User: The target is the CarD-like/TRCF RNAP-interacting domain-containing protein from Vulcanimicrobiota bacterium.

Target sequence: MSSMILEEGSKIFHSLHGLGTVESIEEKIVLGRPTRFTVSSFGDDGLKIMINLDRKDSMVRPVVETTEVPEIMQYLQSYELELPSKAPTRYTLNLNKLKTGDVFSLCEVIKSLTALSTRRKLSPKDQTMLEKSRRHLAEELGYVYQSDPGEMEARIDQACRFGFN

Starting minibinder: MSEAELRRLLRRLKREFRRARAEREQVAYQLVRAEEEGGGEEEVEELKELAEVLRRIARALFRLILAVEAELRARA

Co-folded model of the target and the binder:
Amino acid sequence: MSSMILEEGSKIFHSLHGLGTVESIEEKIVLGRPTRFTVSSFGDDGLKIMINLDRKDSMVRPVVETTEVPEIMQYLQSYELELPSKAPTRYTLNLNKLKTGDVFSLCEVIKSLTALSTRRKLSPKDQTMLEKSRRHLAEELGYVYQSDPGEMEARIDQACRFGFN
Amino acid sequence: MSEAELRRLLRRLKREFRRARAEREQVAYQLVRAEEEGGGEEEVEELKELAEVLRRIARALFRLILAVEAELRARA
């Protein structure tokens, strides 16, 4: 189980909403047990989500560390993936990867869909997944490196397109 | 460890990484099928746990590969 240390102002990553900011943390007694909740904001419109941090499926993690960014970029460049031929299976498999919250699984989704896009037009669902996933990673890495997310998104896309077969 | 020994180790690590990746992808496919076919909650949970273990193994191997590659570059 993750042993996140969070406080107001901490940055977190949500599997579906990307980079967010902890606005408050509360501990409440639920059915006799202390239970931690965060209210966190995501996106430019400040979407606020209350997240039960003690649930197994919270879908939140700390943002990656600065020392991890070069490893992430190298993973994007070097990851080789054989794509499933059936689109519904491919979509579900990628969705399951995103739900893990793991940054390298996120990279695998971005890489595989980028590679597929060079050979054919993506389905609307796959196109949306690629665009959101790439933007979310770019926002996280841009935050960690204190660099422009748009510039980071271009670097991620370039890394994914390196050495296509 | 000699340069030749490092290159042999790198080849072994890459082979083990590919194996771990293949096993993880097989488990990921099994999970998709279990979810689509209404698999039991216990089966689905076991597959998720196995997938997480395999993810951790593959990542450890990837980091080792990067470390060995960095050592080889430092000697060049």

Reply: All structures and binding effects here are predictions, not measurements.

User: The first candidate edits the binder with Arg21→Ser and Phe62→Tyr. Arg21 hydrogen-bonds to the target's Glu80 backbone, and Phe62 rests against its Gln74 and Tyr75. What happens?

Reply: The model finds it less likely to bind. Tyr62 hydrogen-bonds to the target's Ser78 and Tyr75 backbone, but Ser21 holds no lasting contact, perhaps being too short. Either edit could be responsible.

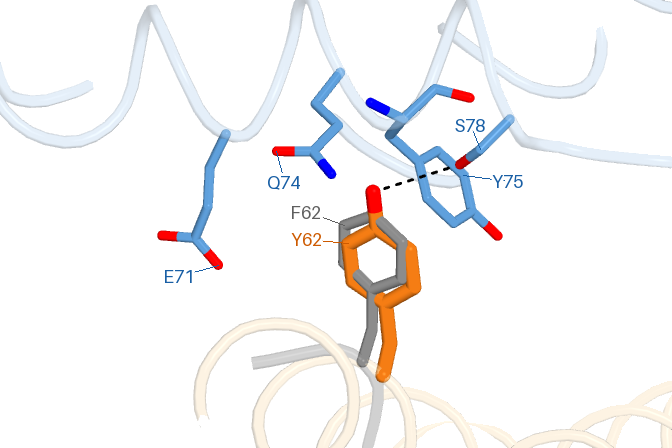
Phe62→Tyr near target Gln74, Tyr75 and Ser78, with the old side chain gray, the new one orange and target residues blue. Only one of the repeated predictions is pictured each time, with dashes for its possible hydrogen bonds; the text counts only contacts that most of the models share.

User: What about Leu31→Tyr with Phe62→Met? Leu31 grazes target Asn96, and Phe62 lies against Gln74 and Tyr75.

Reply: Binding is far less likely, by the model, which cannot place the binder reliably. Losing a flat ring against target Tyr75 may matter, though Tyr31 could also interfere.

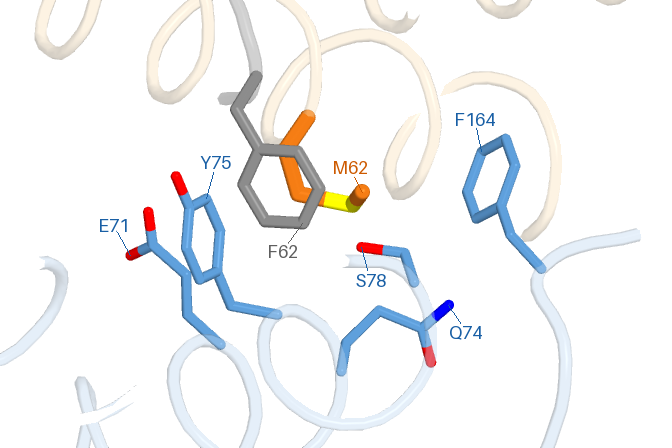
Phe62→Met near target Gln74 and Tyr75.

User: And Ala22→Gln with Val32→Ala? Ala22 has no regular partner, while Val32 sits against target Thr92 and Leu93.

Reply: This candidate is more likely to bind, by the model, and becomes the parent sequence. Gln22 stays free and Ala32 keeps both contacts. The binder's Arg24 and Glu36 gain hydrogen bonds to target Ser105 and Thr89, respectively. A smaller residue at 32 may let the helix settle better, but neither edit is tested alone.

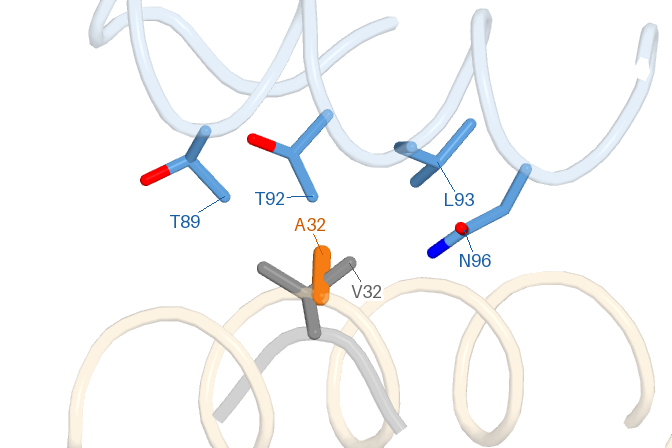
Val32→Ala beside target Thr92 and Leu93.

User: How do Glu25→Ala and Glu36→Leu fare? Glu25 hydrogen-bonds to target Tyr79, touches Leu81 and forms a salt bridge with Lys97, close to the like-charged Glu108. Glu36 hydrogen-bonds to Thr89.

Reply: The predicted chance of binding falls, and the binder shifts. Ala25 only brushes target Leu81, while Leu36 leans on Pro88, Thr89 and Thr92. That nonpolar contact apparently cannot replace the lost polar bonds.

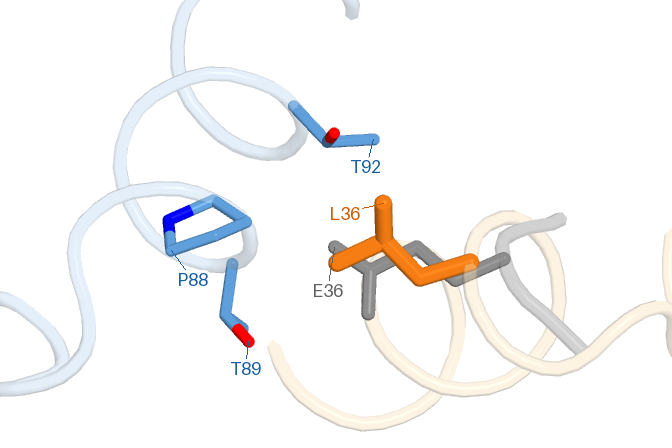
Glu36→Leu beside target Pro88, Thr89 and Thr92.

User: Take Ala28→Leu with Phe62→Leu. Ala28 meets target Leu93, and Phe62 now covers Glu71, Gln74 and Tyr75.

Reply: By the model, this is far less likely to bind, and no dependable arrangement emerges. Suspicion again falls on losing Phe62's ring, although Leu28 may contribute.

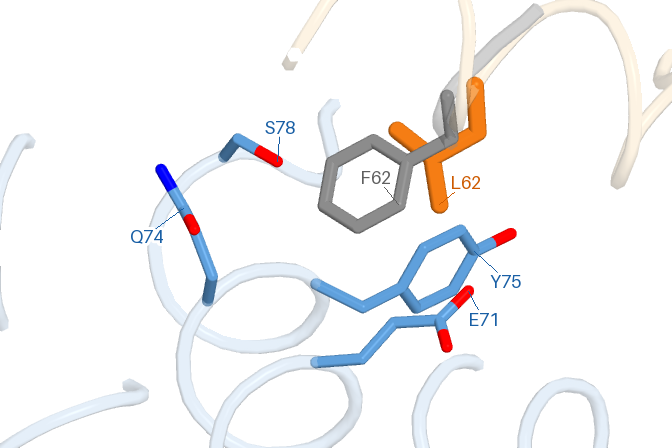
Phe62→Leu near target Glu71, Gln74 and Tyr75.

User: What of Glu25→Met and Leu31→Ala? Glu25 bonds with target Tyr79 and Lys97, and Leu31 skims Asn96.

Reply: The model makes binding less likely. Met25 only grazes target Tyr79, Glu82, Leu93 and Lys97, and Ala31 has no steady partner. Methionine cannot reproduce glutamate's polar bonds, which may explain part of the loss.

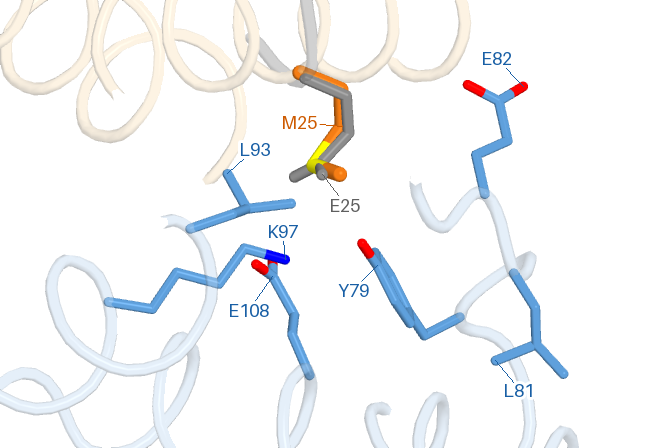
Glu25→Met among target Tyr79, Leu81 and Lys97.

User: Neither Gln30 nor Glu43 keeps contact with the target. What do Gln30→Arg and Glu43→Val do?

Reply: They leave the candidate far less likely to bind, by the model. Neither new residue engages the target, so contacts do not explain it. An effect on the binder's fold is possible, since valine suits helices poorly.

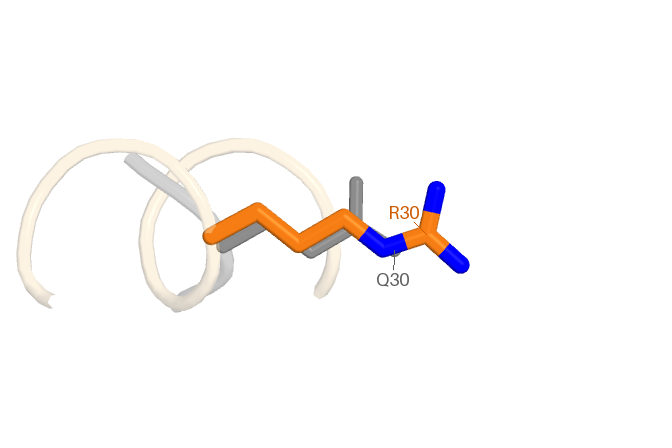
Gln30→Arg, with no target residue close enough to draw.

User: And Arg21→Leu alone? In the parent sequence, Arg21 lies against target Tyr79.

Reply: Binding becomes more likely in the model, so this is the new parent sequence. Leu21 keeps the contact with target Tyr79, and a compact, uncharged side chain probably suits that ring better than a long, charged one.

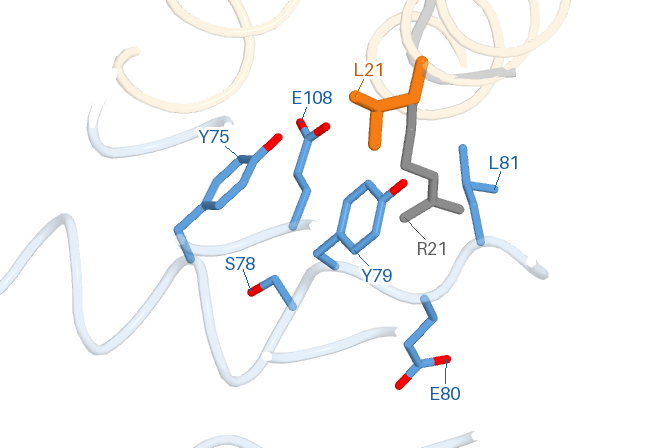
Arg21→Leu near target Tyr79 and Leu81.

User: Consider Arg24→Trp with Arg63→His. Arg24 sits near target Lys97, hydrogen-bonds to Ser105 and forms a salt bridge with Glu108. Arg63 pairs with Glu71.

Reply: The model rates it far less likely to bind and finds no trustworthy placement. Removing two positive partners for the target's glutamates is a plausible cause, as is tryptophan's bulk.

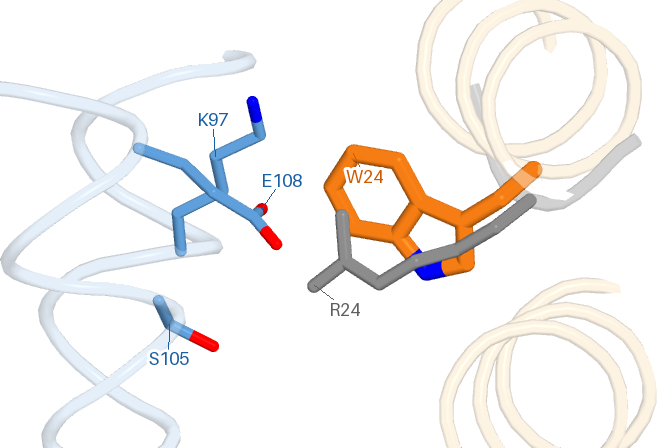
Arg24→Trp near target Lys97, Ser105 and Glu108.

User: What about Arg18→Lys? Arg18 has no lasting target contact.

Reply: It is less likely to bind, by the model. Lys18 also stays free, and the binder's Gln22 gains contact with target Leu81. Neither observation explains the decline.

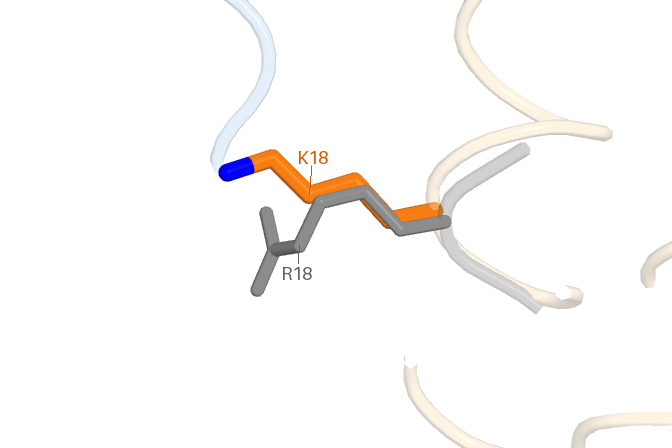
Arg18→Lys, with no target residue within drawing range.

User: How about Arg24→Glu and Glu36→Asn? Arg24 bonds with target Ser105 and Glu108, and Glu36 with Thr89 and Thr92.

Reply: Modelled binding is less likely. Glu24 faces the like charge of target Glu108, although the binder's Arg59 picks up bonds to Tyr75, Ser105 and Glu108. Asn36 hydrogen-bonds to target Thr92 and the Pro88 backbone but loses Thr89. Both repulsion and shorter reach could hurt.

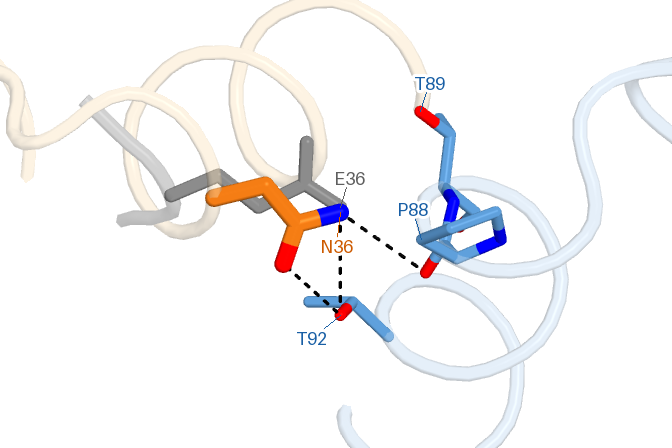
Glu36→Asn beside target Pro88, Thr89 and Thr92.

User: And Leu21→Tyr, where Leu21 rests on target Tyr79?

Reply: The model judges this far less likely to bind. Tyr21 touches and hydrogen-bonds to target Tyr79, but the binder's Glu25 loses its hydrogen bond there and its contact with Leu81. The ring seems to gain a bond at its neighbour's expense.

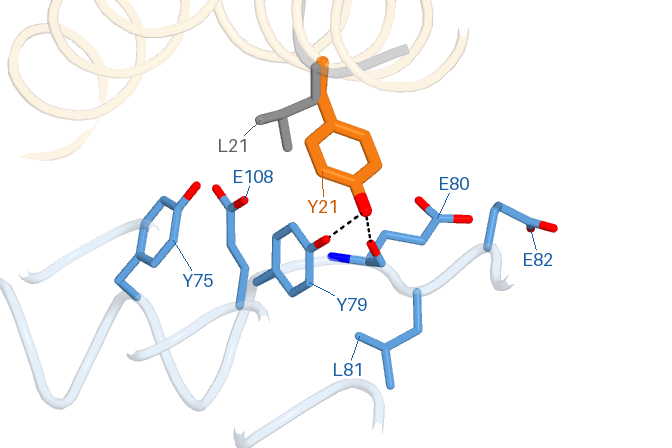
Leu21→Tyr near target Tyr79 and Leu81.

User: What happens with Glu25→Leu and Ala28→Tyr? Glu25 engages target Tyr79, Leu81 and Lys97, and Ala28 touches Leu93.

Reply: It is about as likely to bind, by the model, and the parent sequence stays. Leu25 nestles against target Leu81 and Leu93, and Tyr28 spans Leu93, Asn96 and Lys97. Meanwhile, the binder's Ala32 loses Leu93 and its Glu36 loses the Thr89 hydrogen bonds. Added packing may offset the missing polar bonds.

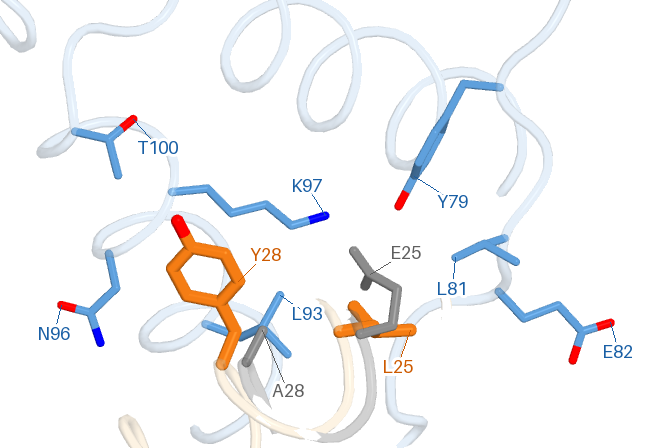
Glu25→Leu and Ala28→Tyr near target Leu81, Leu93, Asn96 and Lys97.

User: Take Gln22→Tyr with Leu66→Ser. Gln22 brushes target Leu81, and Leu66 presses against Glu71 and Gln74.

Reply: The predicted likelihood of binding drops sharply. Tyr22 still only brushes target Leu81, and Ser66 scarcely reaches Gln74. The binder's Glu69 gains a hydrogen bond to Gln74, while its Glu36 loses one to Thr92. Losing leucine's packing is the more evident suspect, though it is not isolated.

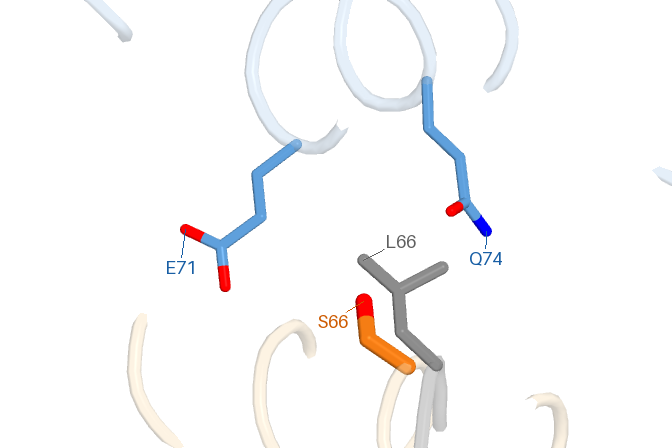
Leu66→Ser beside target Glu71 and Gln74.

User: What of Glu25→Gln and Glu35→Gln? Glu25 engages target Tyr79, Leu81 and Lys97 near Glu108, and Glu35 hydrogen-bonds to Asn96.

Reply: This candidate is more likely to bind, by the model, and takes over as the parent sequence. Gln25 hydrogen-bonds to target Tyr79, Lys97 and the Glu82 backbone, and still touches Leu81. Gln35 keeps its bond to Asn96, though the binder's Glu36 loses its bond to Thr92. An amide at 25 can both donate and accept hydrogen bonds without repelling Glu108, which probably helps, but Gln35 may share the credit.

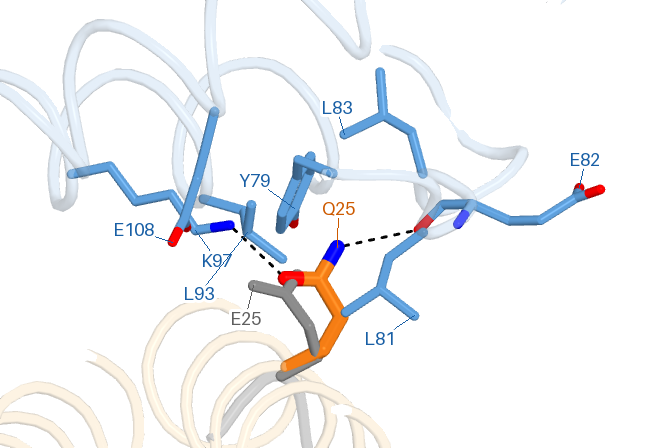
Glu25→Gln among target Tyr79, Leu81, Glu82, Lys97 and Glu108.

User: And Glu37→Ala? Glu37 has no regular target partner.

Reply: The model's likelihood of binding is essentially unchanged, and the edit is not kept. Ala37 is also free, so this charge appears dispensable.

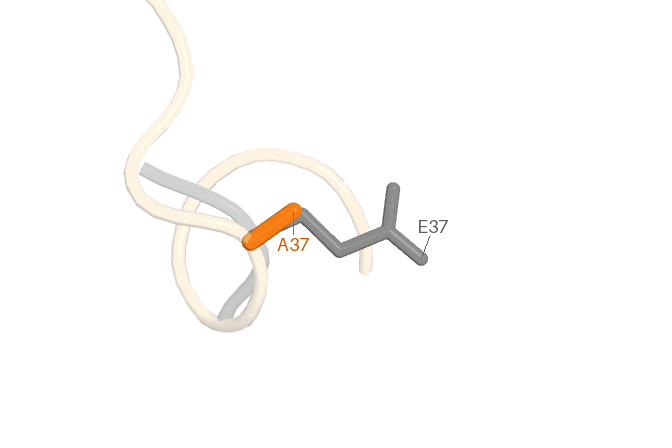
Glu37→Ala, with no target residue near enough to draw.

User: What about Ala28→Gly, where Ala28 meets target Leu93?

Reply: Binding is about equally likely, by the model, so the parent sequence stands. Gly28 only skims target Leu93, suggesting that alanine's methyl group adds little.

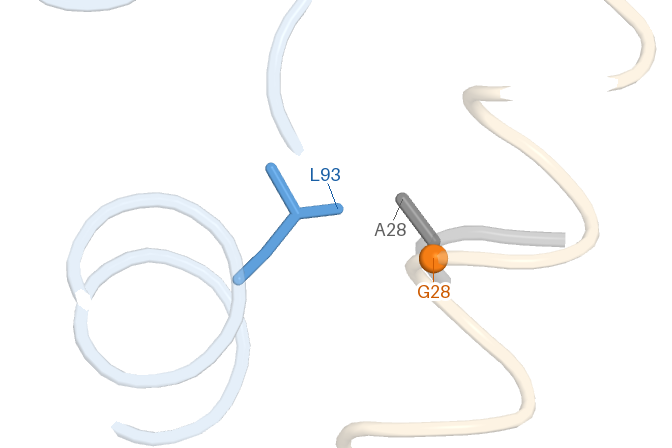
Ala28→Gly beside target Leu93.

User: Which design is best overall?

Reply: The one carrying Arg21→Leu, Ala22→Gln, Glu25→Gln, Val32→Ala and Glu35→Gln. By the model, it is far more likely to bind than the starting design, and its interface is confidently predicted.

Final sequence: MSEAELRRLLRRLKREFRRALQERQQVAYQLARAQEEGGGEEEVEELKELAEVLRRIARALFRLILAVEAELRARA

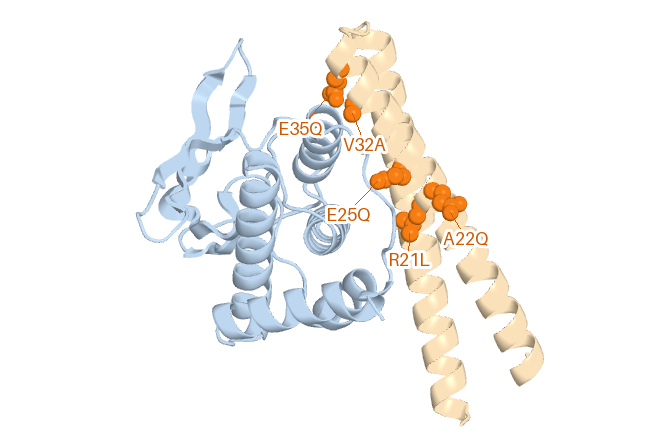
The final complex, with the target pale blue, the binder pale orange and side chains that differ from the start as orange spheres.

User: What does this target want from a binder?

Reply: On the binder's first helix, the predictions favor a medium-sized nonpolar residue at 21, with leucine against target Tyr79 and Leu81. They also favor glutamine at 25 for the target's Tyr79, Glu82 and Lys97, and arginine at 24 for its Ser105 and Glu108. Further along, they favor a small residue at 32 against target Thr92 and Leu93, glutamine at 35 for Asn96, and glutamate at 36 for Thr89. Position 28 looks more tolerant.

On the second helix, they favor phenylalanine at 62 against target Gln74 and Tyr75, with leucine at 66 and arginine at 63 meeting Glu71. The binder's Arg55 and Arg59 add salt bridges to target Asp102 and Glu71, though neither is varied. Apart from positions 21 and 28, these preferences rest on paired edits and remain tentative.

The predictions argue against tyrosine at 21, negative charge facing target Glu108, and giving up the ring at 62 or the bulk at 66. They also caution against assuming that residues without target contacts, such as the binder's Arg18, are free to change.